User: The target is a DUF433 domain-containing protein.

Target sequence: MDTSIEKQHVVKTPSTCGGKARIAGHRIRVQDIVLWNEEGRSPEEIVGEFPQLSLADVHAALAYYFDHRDEIDAEIRADAEL

Starting antibody Fv, with heavy (HC) and light (LC) chains each numbered sequentially: VH: QVQLQESGPGLVKPSETLSLTCTVSGFSVSSYSQHWVRQAPGKGLEWLGVIYGDGKTIYNTPFTSRLTISVDTSKNQFSLKLSSVTAADTAVYYCARNDSGSLDHWGQGTLVTVSS VL: EIVLTQSPDFQSVTPKEKVTITCRASQSINHLLHWYQQKPDQSPKLLIKHADELESGIPSRFSGSGSGTDFTLTINSLEAEDAATYYCQQIYSLPRTFGQGTKLEIK

Modelled complex:
């Protein structure tokens, strides 16, 4: 039986960011971090531009993405079509 | 305390290279990302590109073949070179520091005129 | 590329009145929008970060609101020194883009 000892970085809140996956305590969504990383910004550059985020927050968002690609890819497509 | 200052020739001939230097003080040029923005006379602001603390650059798409942004950490300066200029490149050129995603400090700007 | 459309392009305004400027993004940019003020022959000056965060040293008569695609800059009780051109900027994606500007003049 595994015991979780990690801080919870990624959350969903119905009234915040449309209920989409985001970084706890911030209005920055997982999909935002994924897009920034894919356009060439490293996790270190993202934290440098948004110092309220920790490096752990950014890496947790990317890890969430790799476990939930269908969800996040659909969100990215939906925003691009608006 | 934090200051940025553009310098370079104010007149450049068509087809030549526009070259500007931004001298910074009050912070290390390598500790923040640095941006170039220009504004044609009577027009809005146009983002040209960024150089990050590790030397990586990203340029606005129309400029990828003509623009070079570089840094000289020993002089606490960064620079812009724009090759093959035309009259359309006449503008005020600004350097600016990025902090937390915002351009919080700007140079005073320098007008560069492209004319024969 | 994300297009930002400001409204109005130009407005002649009365001192001490409330002024509202809008910025609309061509796609959702969450709260990742800044406002800059540019006075004649001066460089831009950061006013508002992340849609609603007032920059240090900026008078409290300035405020910002919005998220997603629709954003507003408000000046409560306009002062003469507020005559300037105002630009929104999105920082959601590269290239970073600016709105076309809104010029305010005092009557």

Reply: Every structure and effect on binding here comes from a computational prediction, not a measurement.

User: The first round combines LC N30Y, I91Y and L94Y. Would this variant bind better or worse than the start?

Reply: Far worse, by prediction. In the start, LC N30 hydrogen-bonds to target D32 and the backbone of target R27, LC I91 rests against target F50, and LC L94 lies against target E39. The variant cannot be placed reliably on the target. Three tyrosines may be too bulky, but their effects are not separated here. The start remains the working design.

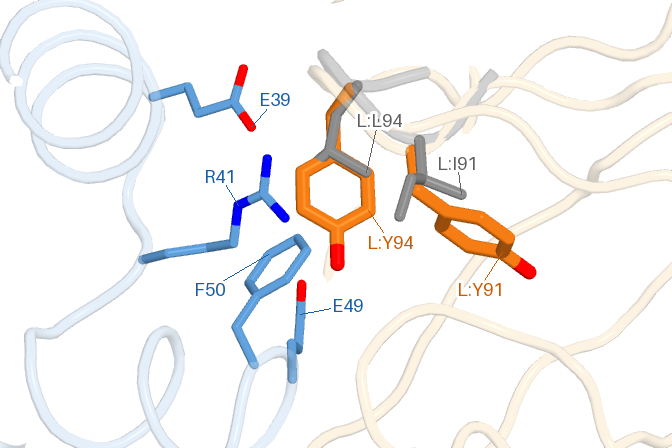
LC L94Y and I91Y are overlaid on the earlier pose near target E39 and F50, with old side chains gray, new ones orange and target residues blue. Here and below, any dashes link polar atoms that lie close in one sampled model; a bond that most other predictions lack is treated as absent in the text.

User: Evaluate LC L94Y alone against the working design.

Reply: It is predicted to underperform by a wide margin. LC L94 meets target E39 through both packing and a backbone hydrogen bond, and with tyrosine no dependable binding arrangement emerges. The spot probably fits leucine but not a larger, rigid ring.

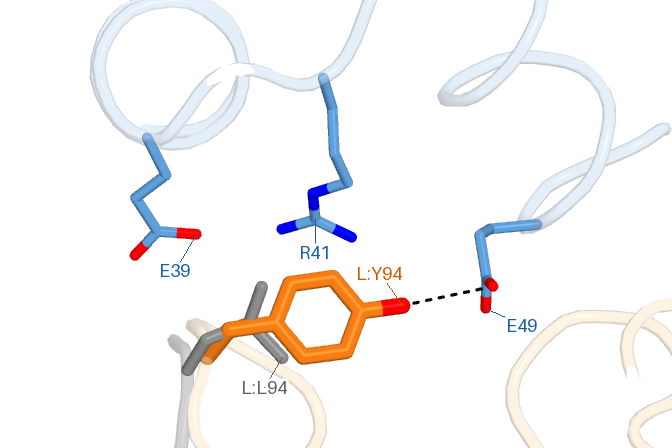
LC L94Y is shown with target E39, R41 and E49.

User: How's binding affected by LC Y92R?

Reply: Very positively, in the model. Like the tyrosine, LC R92 lies against target L35 and hydrogen-bonds through its backbone to target W36, but it adds salt bridges to target D32 and D79. Pairing with two acids plausibly outweighs having the positive target R29 nearby. Other contacts shift too: LC N30 loses its bond to target D32, while LC H31 gains one to target R27 and HC N98 one to the backbone of target E49. The change joins the working design.

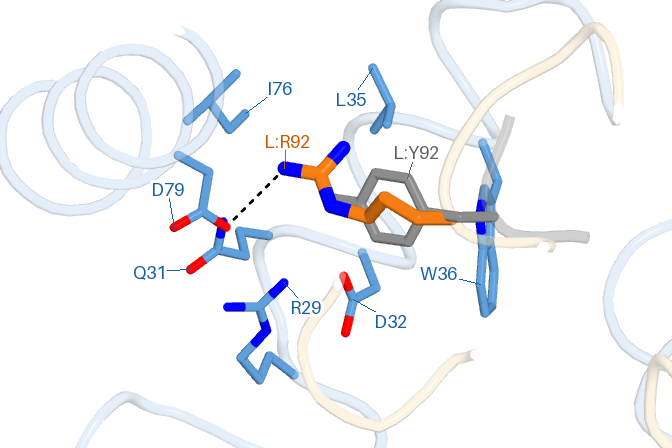
LC Y92R is shown with target R29, D32, L35, W36 and D79.

User: Does the antibody bind better with LC N30S?

Reply: No, predicted binding is much worse. LC N30 hydrogen-bonds to the backbone of target R27 and sits against target R29, whereas serine only grazes them. It seems too short to make the bond, so asparagine stays.

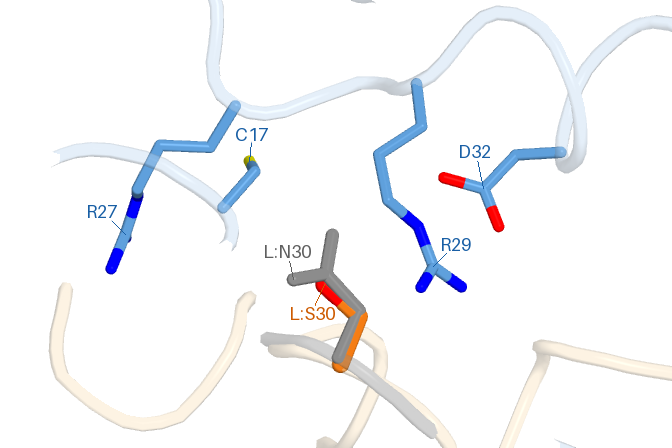
LC N30S is shown with target R27, R29 and D32.

User: Would LC S93R bind better or worse than the working design?

Reply: Neither; it is expected to bind about the same. The serine hardly reaches target L35 and E39, while arginine packs against the first and forms a salt bridge with the second. The added contacts do not explain the flat result, and the change is not kept.

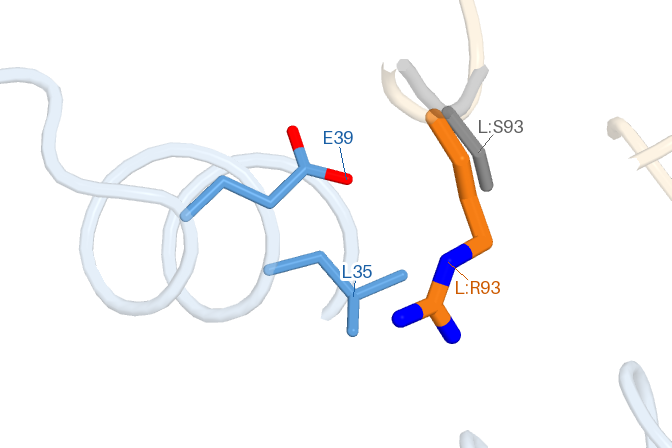
LC S93R is shown with target L35 and E39.

User: Evaluate how HC N98H affects the binder.

Reply: It probably underperforms the working design, according to the prediction. Histidine keeps the asparagine's hydrogen bond to the backbone of target E49 and adds packing there, but LC R96 now sits close to target R41. That repulsion, or the ring's bulk, may cost more than the packing returns. HC N98 stays.

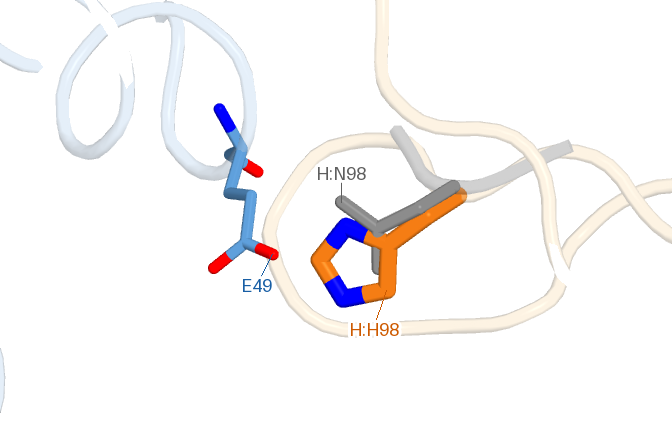
HC N98H is shown with target E49.

User: How's binding affected by LC N30L?

Reply: Very negatively, as computed, and the model cannot settle on a bound structure. Leucine is close to asparagine in size, but its side chain cannot hydrogen-bond to the backbone of target R27. Together with serine, this suggests the position needs polarity as well as reach.

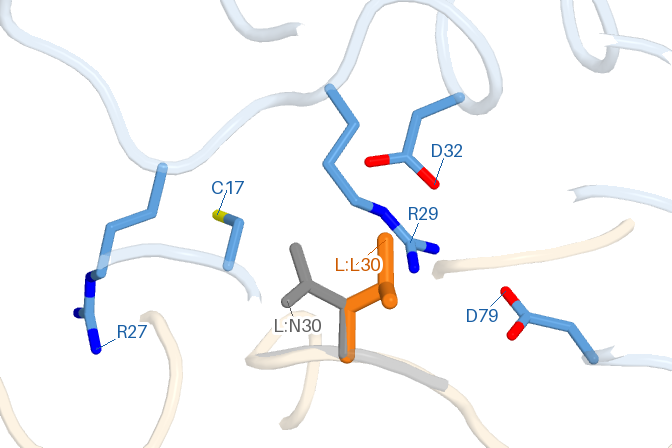
LC N30L is overlaid on the earlier pose near target R27, R29 and D32.

User: Does it bind better with HC S100V?

Reply: No, it is predicted to be far worse. HC S100 forms a backbone-to-backbone hydrogen bond with target E49, and the valine variant has no trustworthy placement. Valine branches right beside the backbone, which might distort or crowd this loop. The change is dropped.

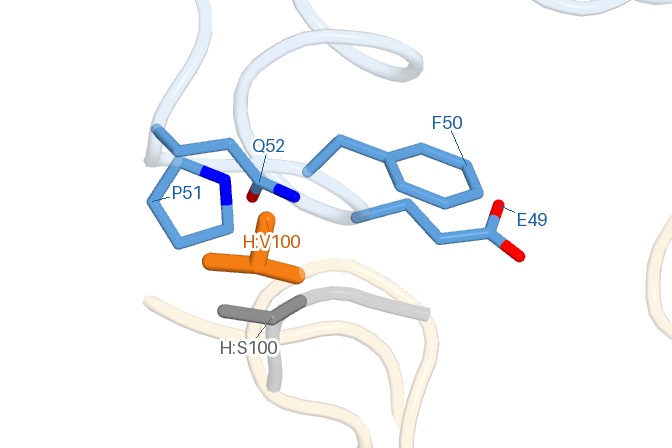
HC S100V is overlaid on the earlier pose near target E49, F50 and P51.

User: Would HC I58L with LC N30G and H31G bind better or worse?

Reply: Much worse, the model indicates. HC I58 only brushes target E39 and R41, whereas LC N30 and H31 both hydrogen-bond to target R27. The variant's contacts are too uncertain to read. Glycines remove both bonding side chains and may loosen the loop, though no single change can be blamed. None is kept.

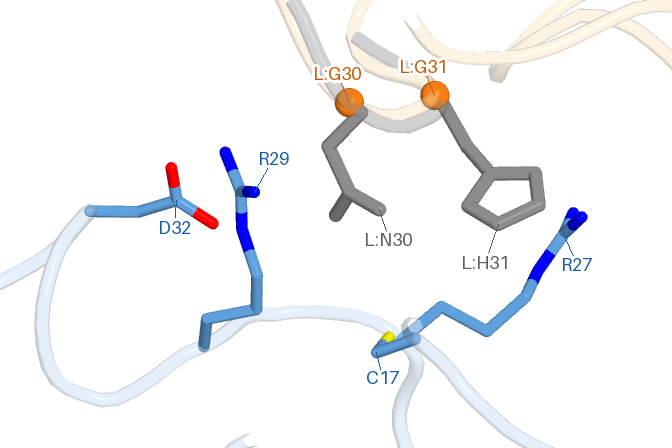
LC N30G and H31G are shown with target R27, R29 and D32.

User: Evaluate HC D54R, K56H and S100D together.

Reply: This variant is predicted to outperform the working design. HC D54 holds a negative charge against target E45, while the arginine makes no lasting contact. HC H56 still packs against target E45 and hydrogen-bonds to it, giving up the lysine's salt bridge there and its bond to the backbone of target G40. HC D100 preserves the backbone bond to target E49, and elsewhere LC R96 comes near target R41. Relief of the repulsion between acids is a plausible benefit, but this round does not isolate it. All three changes carry forward.

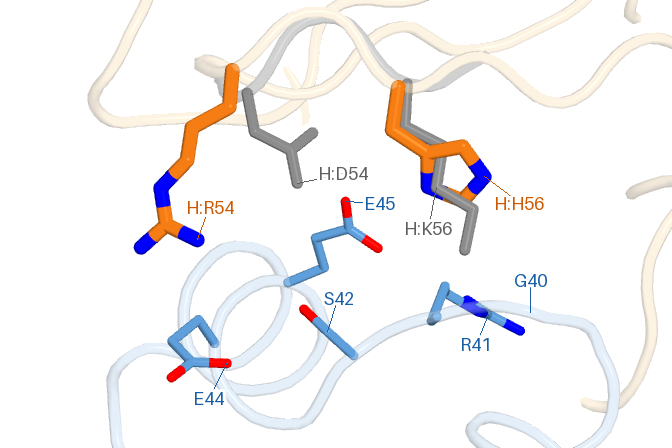
HC K56H and D54R are shown with target G40, R41, E44 and E45.

User: How's binding affected by LC S28R?

Reply: Positively, by prediction. Arginine retains the serine's packing and backbone-to-backbone bond with target D79. It adds a salt bridge to that residue, a hydrogen bond to the backbone of target A78 and packing against target L82. A long, positive side chain appears to suit this acidic end of the target, and it enters the working design.

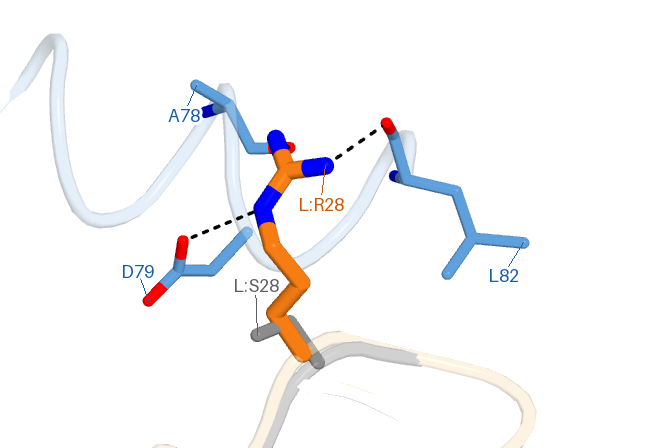
LC S28R is shown with target A78, D79 and L82.

User: Does it bind better with LC N30Q?

Reply: No, modelled binding is worse, though the drop is smaller than with serine or leucine. Glutamine keeps the bond to the backbone of target R27 and the packing against target R29, even adding a hydrogen bond to the latter. However, LC L32 loses contact with target D32. The longer amide may nudge the loop out of position, so LC N30 stays.

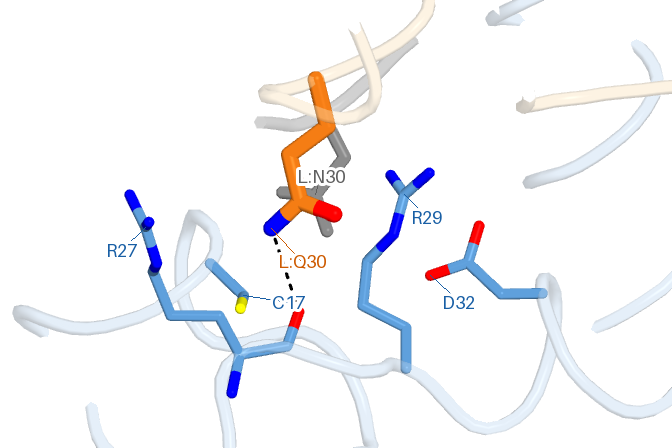
LC N30Q is shown with target R27, R29 and D32.

User: Would LC Q27F bind better or worse than the working design?

Reply: Neither; the prediction is about level. Both side chains rest on target A80. LC R92 loses its salt bridges to target D32 and D79 without an evident penalty, which the contacts leave unexplained and which cautions against crediting those bridges alone for its benefit. LC Q27 is retained.

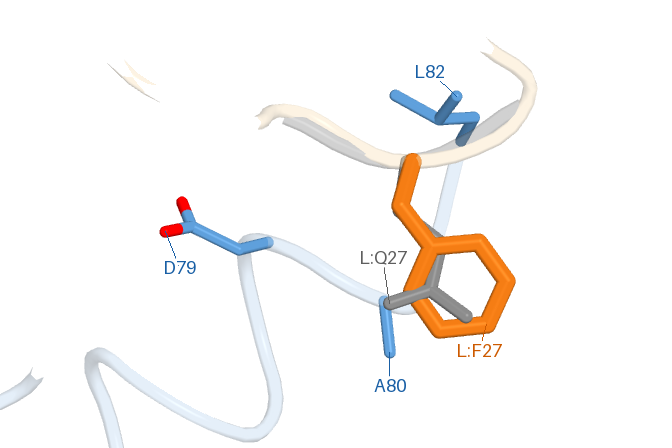
LC Q27F is shown with target D79, A80 and L82.

User: Evaluate the combination of LC R28F, H31Q and R92Y.

Reply: It is expected to fall far below the working design. LC F28 lies against target R29, giving up the arginine's hold on target A78, D79 and L82. LC Q31 loses the histidine's packing against target R27. LC Y92 hydrogen-bonds to target D32 but cannot form either salt bridge. Contacts from LC Q27, L32 and H50 also disappear. Removing two positive charges beside target D79 likely hurts, though the changes are not separable. None is adopted.

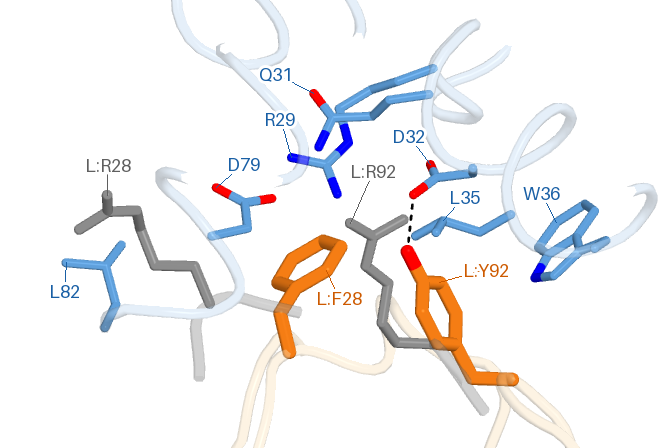
LC R92Y and R28F are shown with target R29, D32, W36, D79 and L82.

User: How's binding affected by HC S33F, H56Y and G101L?

Reply: The computed effect is strongly negative. In the working design, HC S33 skims target E49, HC G101 bonds to it backbone to backbone, and HC H56 hydrogen-bonds to target E45. The variant yields no reliable complex. Larger side chains may crowd the space around target E49, but any of the three could be responsible, and all are discarded.

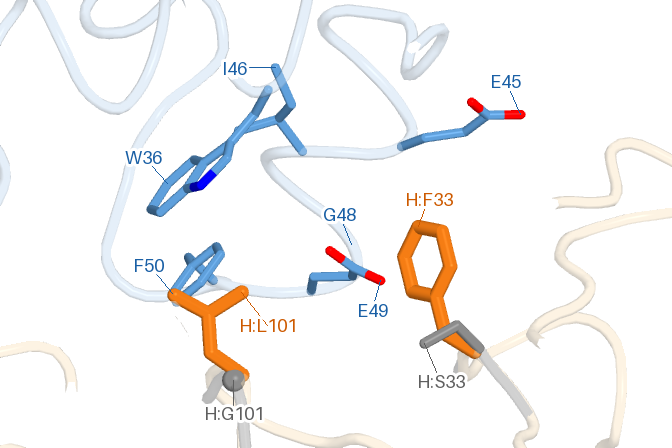
HC G101L and S33F are overlaid on the earlier pose near target W36, E45, E49 and F50.

User: Which design comes out best overall?

Reply: The one carrying HC D54R, K56H and S100D with LC S28R and Y92R. It is predicted to bind far better than the start, with a confidently modelled interface.

Final design: VH: QVQLQESGPGLVKPSETLSLTCTVSGFSVSSYSQHWVRQAPGKGLEWLGVIYGRGHTIYNTPFTSRLTISVDTSKNQFSLKLSSVTAADTAVYYCARNDDGSLDHWGQGTLVTVSS VL: EIVLTQSPDFQSVTPKEKVTITCRASQRINHLLHWYQQKPDQSPKLLIKHADELESGIPSRFSGSGSGTDFTLTINSLEAEDAATYYCQQIRSLPRTFGQGTKLEIK

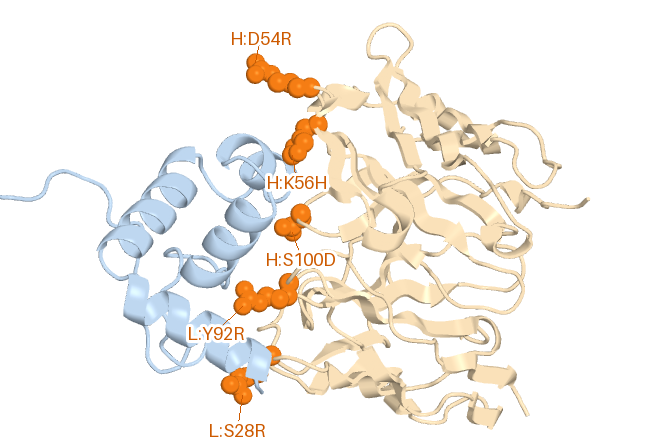
The whole final complex is shown with the target pale blue, the binder pale orange and side chains that differ from the start as orange spheres.

User: What does this target want from a binder?

Reply: The predictions favor arginine at LC 28 and LC 92, facing the acidic patch of target D79 and D32; each helps as a single change. At LC 30 they favor asparagine over every alternative tried, apparently for an amide of just the length to meet the backbone of target R27. That target arginine also packs against LC H31 and pairs with the acidic LC D52 and E53.

Target E49 is another hub, held by HC Y52, LC R96 and the backbones of HC 100 and 101. The favored designs have serine or aspartate at HC 100 and glycine at HC 101. They keep the aliphatic LC I91 against target F50 and LC L94 against target E39. Near target E45, the best design has histidine at HC 56 and no acid at HC 54, though that evidence comes from a combined change.

The predictions argue against tyrosine at LC 94, valine at HC 100, histidine at HC 98 and, less certainly, other added bulk around target E49. Extra contacts alone do not ensure better predicted binding, as LC S93R and N30Q show.